Interviewer: Which surface of the target does the binder cover?

Designer: The target is thioredoxin from Gammaproteobacteria, and the binder covers a largely hydrophobic patch of strands and neighboring helices, with several acidic residues around it. Every structure and effect we discuss is computed, and none has been confirmed by experiment.

Interviewer: The target sequence is: MAIMELTQSNFDNVVSQHDLIIIDFWANWCAPCLTFTKIIEEVEKDYPEVVFGSVNIEKEKRLAEEFNVKSIPAVMILRDRVVVFAESGALPREGLRELIEKAKDLNTDILREAQKQKARE

The starting minibinder, of 65 residues, is: QFKYYDGSRDGIQAMLAAQYLARKVYYKVVKKYMKGNPDYKKYLKKAKKRLKEAKKALEEYLKNN

Predicted structure:
């Protein structure tokens, strides 16, 4: 199983253990969410180094509240344990791929800057 | 929302830079892939607004720190 179910109990542990996480917020009553989830399932196969998470907002109401999820489908990106992006609205498949590719590249830029600052201190 | 970051000066700057870069990419994605969407103008306006906000937040942080 390549897509991980995220819950209140496992969320912090998963975030602490992985450097790039793409999270899909959805519900069974949301037909556009189910279509977008299928797009995520296709795309994740090309990114084995990326953790793809799934949050059912009906089961995980506290997570949805914590991240201020007001409208679904919603996608959230955590890079190096930082929420770098969150938007409502399904993305076309190629748009999602382009966003993931850039999120992977953010790691290099962020690490170089952080290491420069730490070396001076 | 800095729940998953330590709030240090280096950490805040890195977060703001990453958010700005992600918003640049999202704006390009909307322009490139969402023109056929009936809500295209809404997505474009939102993407442009969020990009300006992210740029301003980073610039203000650098100016003051």
């Amino acid at each position: 199983m390549a897509i991980m179910e995220l819950t209140q109990s496992n969320f912090d542990n998963v975030v602490s253990q992985h450097d790039l996480i793409i999270i899909d917020f959805w519900a069974n009553w949301c037909a556009p969410c189910l279509t977008f989830t299928k797009i995520i399932e296709e795309v994740e196969k090309d990114y084995p180094e990326v953790v793809f998470g799934s949050v059912n907002i009906e089961k995980e109401k506290r997570l949805a509240e914590e991240f201020n999820v007001k409208s679904i489908p919603a996608v959230m990106i955590l890079r190096d344990r930082v929420v770098v992006f969150a938007e409502s609205g399904a993305l076309p498949r190629e748009g999602l791929r382009e966003l993931i590719e850039k999120a992977k590249d953010l790691n290099t830029d962020i690490l170089r800057e952080a290491q420069k600052q730490k070396a001076r201190e | 929302q800095f729940k998953y970051y330590d709030g240090s000066r280096d950490g805040i700057q890195a977060m703001l830079a990453a958010q700005y870069l992600a918003r640049k990419v999202y704006y390009k994605v909307v322009k490139k892939y969402m023109k056929g969407n009936p809500d295209y103008k809404k997505y474009l306006k939102k993407a442009k607004k969020r990009l300006k906000e992210a740029k301003k937040a980073l610039e203000e942080y650098l100016k003051n720190n």

The first candidate is R23M. On the binder's first helix, R23 rests against target F85, hydrogen-bonds to the A86 backbone and forms a salt bridge with E87. Briefly, what does the replacement do to binding?

Designer: It improves predicted binding, and becomes the working design. M23 gives up both polar links but lies against target F85 and E87, with small contact shifts elsewhere along the helix. A flexible, nonpolar side chain probably suits the F85 ring.

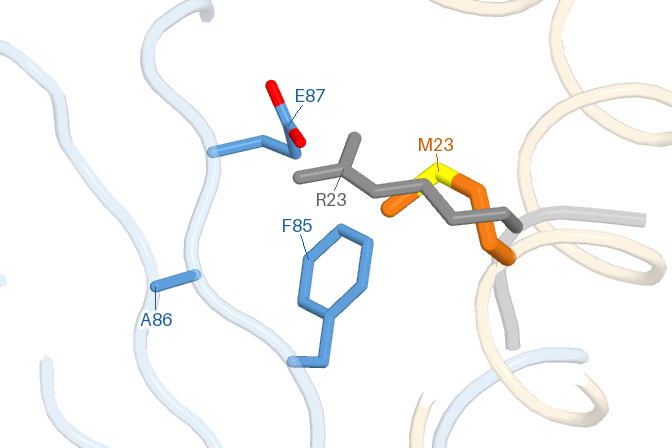
R23M, with the old side chain gray, the new one orange, and target F85, A86 and E87 blue. Here and below, any dashes link polar atoms that lie close in one sampled model; the text follows the consensus of the predictions, so the two can differ.

Interviewer: Binder V29 touches target G95, while R50, on the second helix, lies against target E87 and pairs with its charge. Does V29N+R50N strengthen or weaken the complex?

Designer: It is predicted to weaken it greatly, so the working design stays. The binder has no reliable placement, leaving no contacts to interpret, and this pair alone cannot show which replacement is responsible.

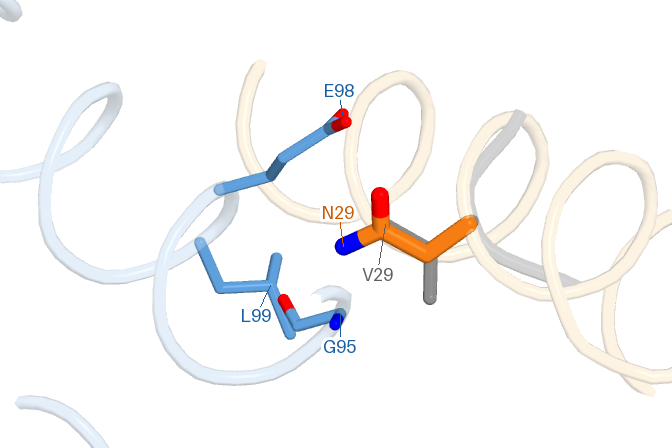
V29N laid onto the earlier design's pose, near target G95, E98 and L99.

Interviewer: V29K changes only the valine against target G95. Better, worse or a tie?

Designer: Far worse in the prediction, with no trustworthy binding position. Glycine lets a neighboring helix come close, so I suspect a long, charged lysine fits poorly there.

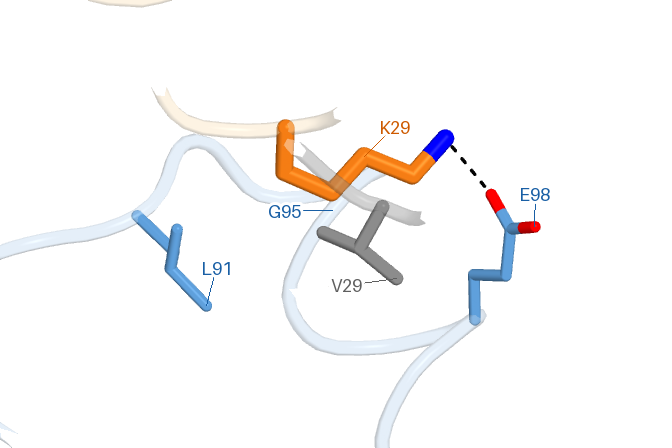
V29K near target L91, G95 and E98.

Interviewer: R50Y replaces the arginine paired with target E87. Its effect on binding?

Designer: It sharply impairs predicted binding, and the arrangement of the complex becomes uncertain. Tyrosine has no positive charge to offer E87, which may be the cause.

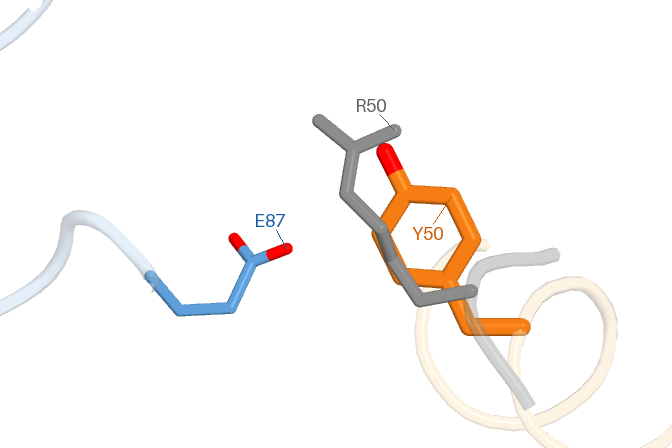
R50Y beside target E87.

Interviewer: Also on the second helix, K46 makes a salt bridge with target E87 and hydrogen bonds to S88, including its backbone. Does K46R strengthen or weaken the complex?

Designer: It strengthens the modelled complex and joins R23M in the working design. Arginine makes the same links as lysine, so the contacts don't explain the gain.

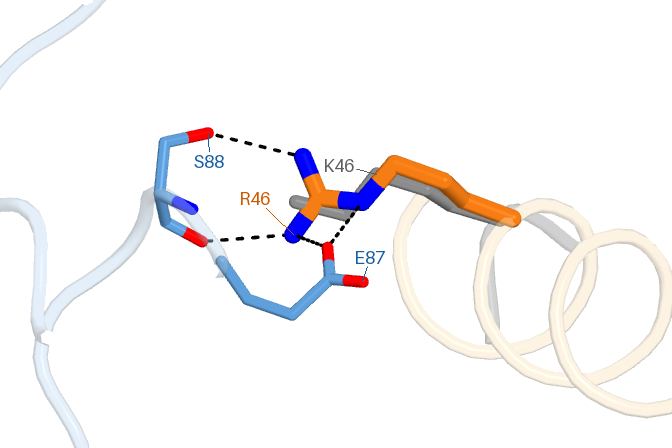
K46R beside target E87 and S88.

Interviewer: Binder Q13, on the first helix, grazes target A114, and M23 lies on F85 and E87. How would you tag Q13L+M23W: better, worse or tie?

Designer: Worse, as computed, so neither is kept. L13 meets target Q115, W23 retains methionine's partners, and binder R46 now also rests against E87. Tryptophan may be too bulky, but its effect can't be separated from leucine's.

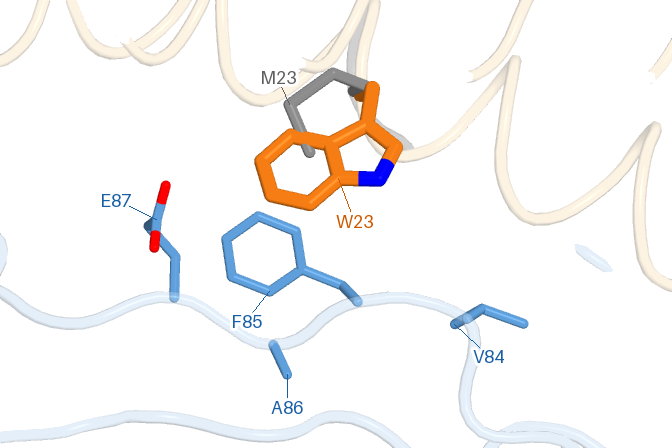
M23W near target V84, F85, A86 and E87.

Interviewer: Y26, on the first helix, nestles among target F85, E87, L91 and L99. In short, Y26F and binding?

Designer: Essentially no predicted effect, and Y26 stays. Phenylalanine keeps all those partners except L99, while binder A22 gains contact with F85. That suggests the hydroxyl contributes little.

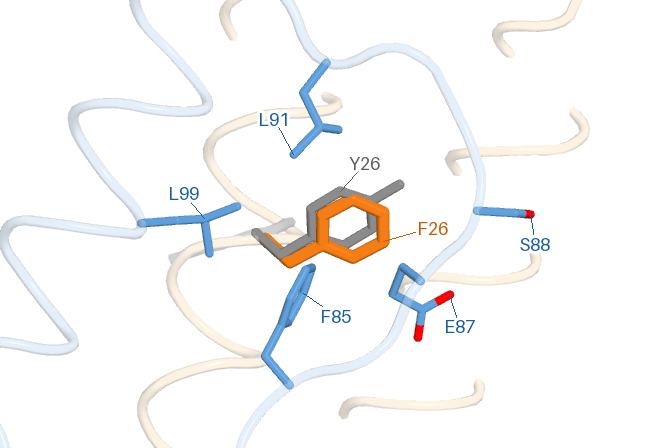
Y26F among target F85, E87, S88, L91 and L99.

Interviewer: On that helix, A18 sits against target V84 and L106, and V29 against G95. Is the complex stronger or weaker with A18F+V29I?

Designer: Much weaker by prediction, and the binder cannot be placed with confidence. Both replacements add bulk where the fit is probably close, though either could be responsible. Both are dropped.

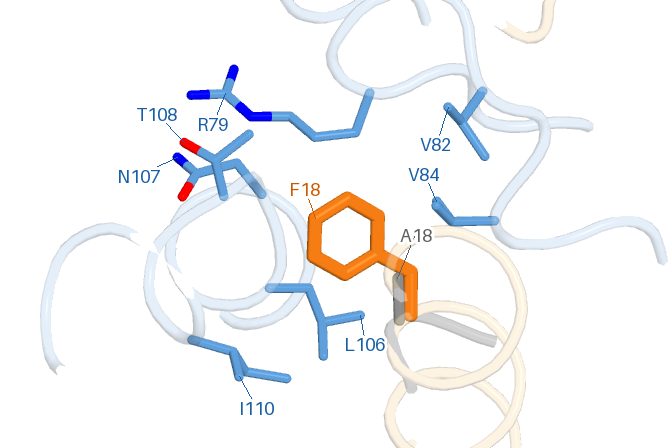
A18F near target V82, V84, L106 and I110.

Interviewer: Next is Q13D+M15V. Binder Q13 only brushes target A114, and nearby M15 touches V82. Better, worse or tied?

Designer: A predicted tie, leaving the working design unchanged. D13 has no lasting contact, and valine still reaches target V82. New contacts elsewhere, including a salt bridge from binder R9 to target D80, bring no net benefit. Both positions seem tolerant, unless opposing effects cancel.

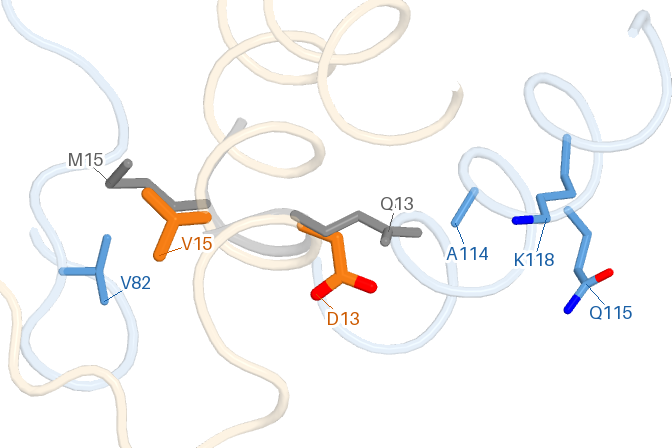
Q13D+M15V with target V82, A114, Q115 and K118.

Interviewer: Take R50N alone, replacing the arginine that bridges to target E87. What happens to binding?

Designer: It is expected to suffer, so R50 stays. Asparagine hydrogen-bonds to E87, but the salt bridge is gone, as is binder L21's contact with target D109. A short, neutral side chain seems only a partial substitute.

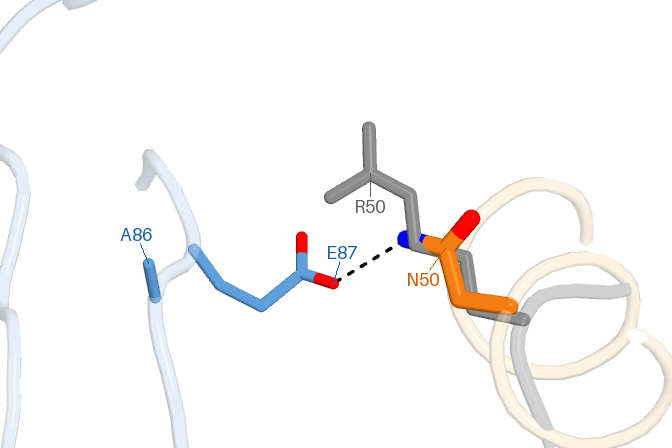
R50N beside target A86 and E87.

Interviewer: Y43, on the second helix, leans on G89 in a target loop. Does Y43V strengthen or weaken the complex?

Designer: It weakens the modelled complex and isn't kept. Valine makes no consistent target contact, though binder F2 and A22 gain some. It is probably too short to reach the loop that tyrosine's ring covers.

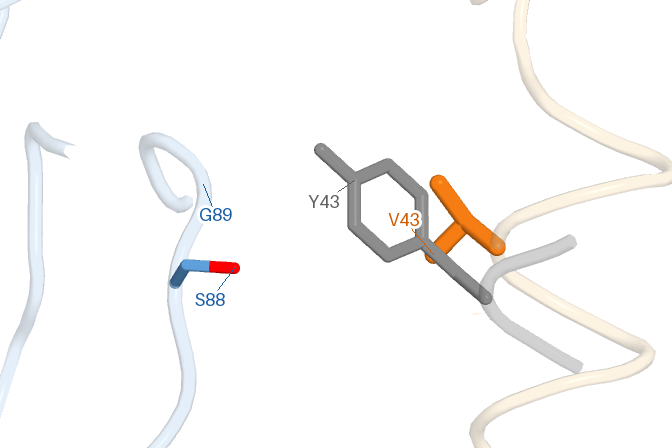
Y43V near target S88 and G89.

Interviewer: R50Y comes up again, now with R46 in place and both arginines paired with target E87. Which tag does it get?

Designer: Far worse in the prediction, again without a dependable placement. Apparently arginine at 46 cannot make up for this replacement.

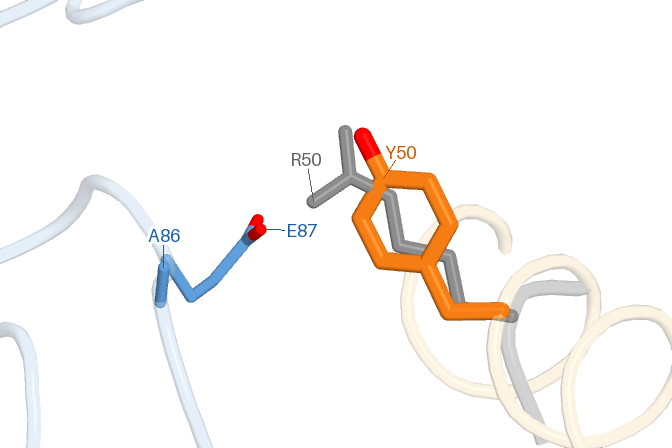
R50Y beside target A86 and E87.

Interviewer: A18E replaces the alanine against target V84 and L106. Briefly, the effect on binding?

Designer: It severely impairs predicted binding, so alanine stays. E18 keeps those neighbors, reaches target I110 and forms a salt bridge with R79, but also approaches the negative D80. Binder M23, Y26 and Y33 lose contacts. Charge repulsion and a carboxylate among hydrophobic residues likely outweigh the new bridge.

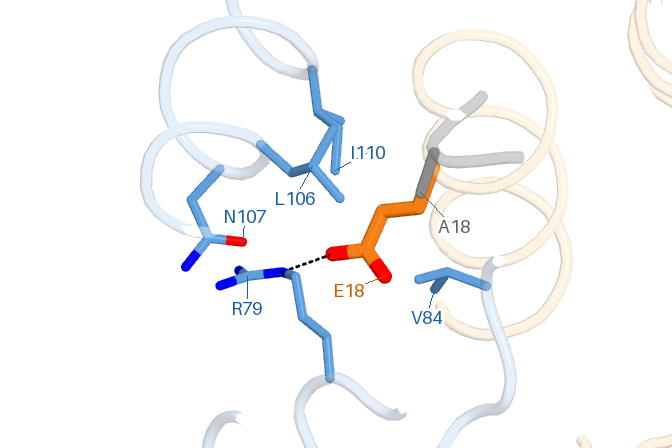
A18E among target R79, V84, L106, N107 and I110.

Interviewer: R50F puts phenylalanine where arginine pairs with target E87. Stronger or weaker?

Designer: Far weaker, as computed, with no credible binding position, so it is discarded. Both aromatic replacements fare worse than asparagine, perhaps because they add a rigid ring as well as removing the charge.

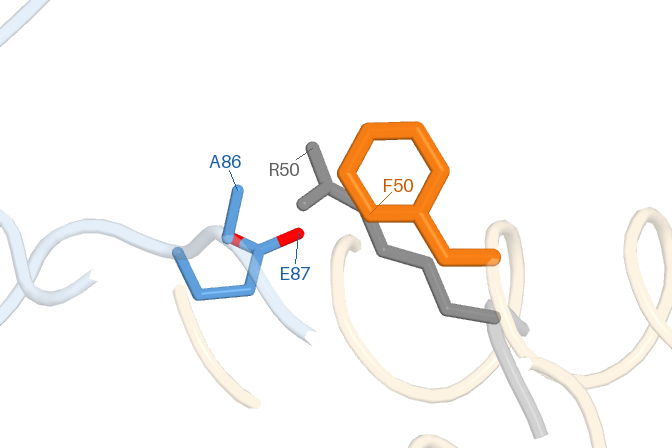
R50F beside target A86 and E87.

Interviewer: On the first helix, L21 touches target L106 and D109, while A22 only skims V84, F85, L99 and L106. Is L21I+A22M better, worse or a tie?

Designer: Better in the prediction, and both enter the working design. I21 keeps leucine's partners and adds target K102 and I110. M22 settles against the residues alanine skimmed, plus K102 and A103. Methionine plausibly fills a hydrophobic hollow, but neither replacement appears alone, so the credit belongs to the pair.

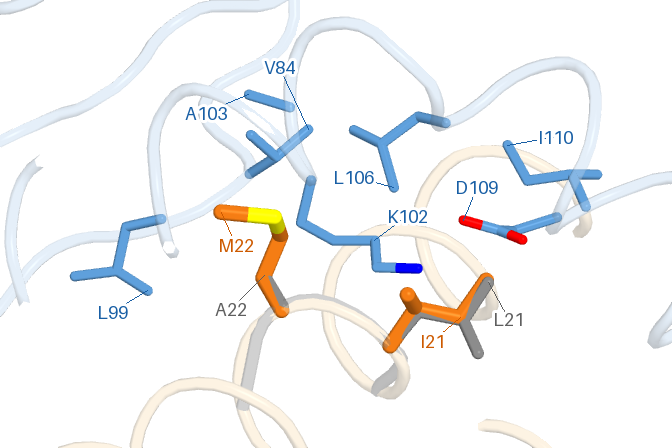
L21I+A22M among target V84, L99, K102, A103, L106, D109 and I110.

Interviewer: Binder F2, in a loop, has no stable target contact, and R46 links to target E87 and S88. What does F2I+R46N do to binding?

Designer: It has little predicted effect and isn't adopted. I2 also lacks a stable partner. N46 hydrogen-bonds to target E87, losing the salt bridge and the S88 bonds. Charge may matter less here than at 50, though the accompanying replacement makes that uncertain.

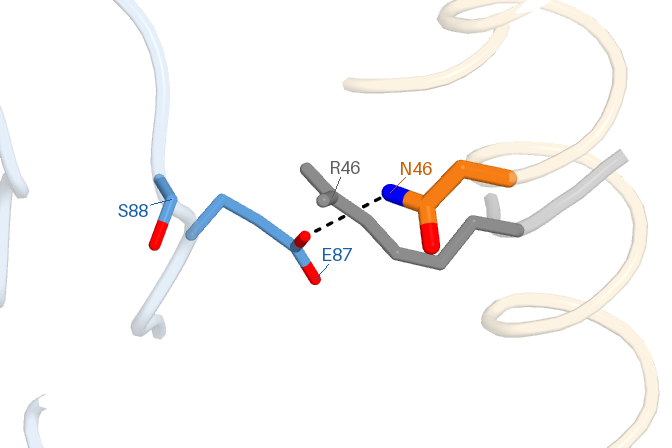
R46N beside target E87 and S88.

Interviewer: Which design comes out best overall?

Designer: The one carrying L21I+A22M+R23M+K46R. It is predicted to bind far better than the start, with a confidently modelled interface. Its sequence is: QFKYYDGSRDGIQAMLAAQYIMMKVYYKVVKKYMKGNPDYKKYLKRAKKRLKEAKKALEEYLKNN

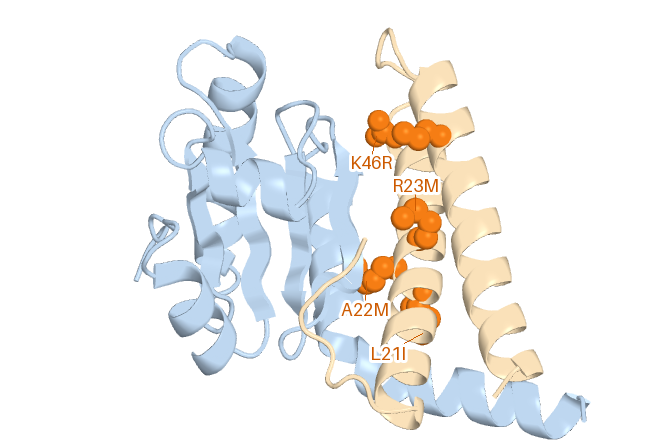
The whole final complex, with the target pale blue, the binder pale orange and the replaced side chains as orange spheres.

Interviewer: So what does this target want from a binder?

Designer: The predictions favor a first helix that lays fitted, nonpolar side chains over target V84, F85, L99 and L106. That means isoleucine at 21 together with methionine at 22, methionine at 23, and an aromatic ring at 26, where tyrosine and phenylalanine do about equally well. Positions 18 and 29 appear to need small, nonpolar residues, with alanine and valine the best seen.

On the second helix, they favor arginine at 50 facing target E87, and tyrosine at 43 reaching G89. Arginine beats lysine at 46, although asparagine is tolerated there alongside F2I. Binder Y4, Q19, K32 and Y33 also contact the target, but no candidate tests them.

The predictions argue against glutamate at 18, lysine at 29, enlarging those two positions together, shortening 43 to valine, and Q13L+M23W. They also disfavor every replacement tried for R50, especially the aromatic ones.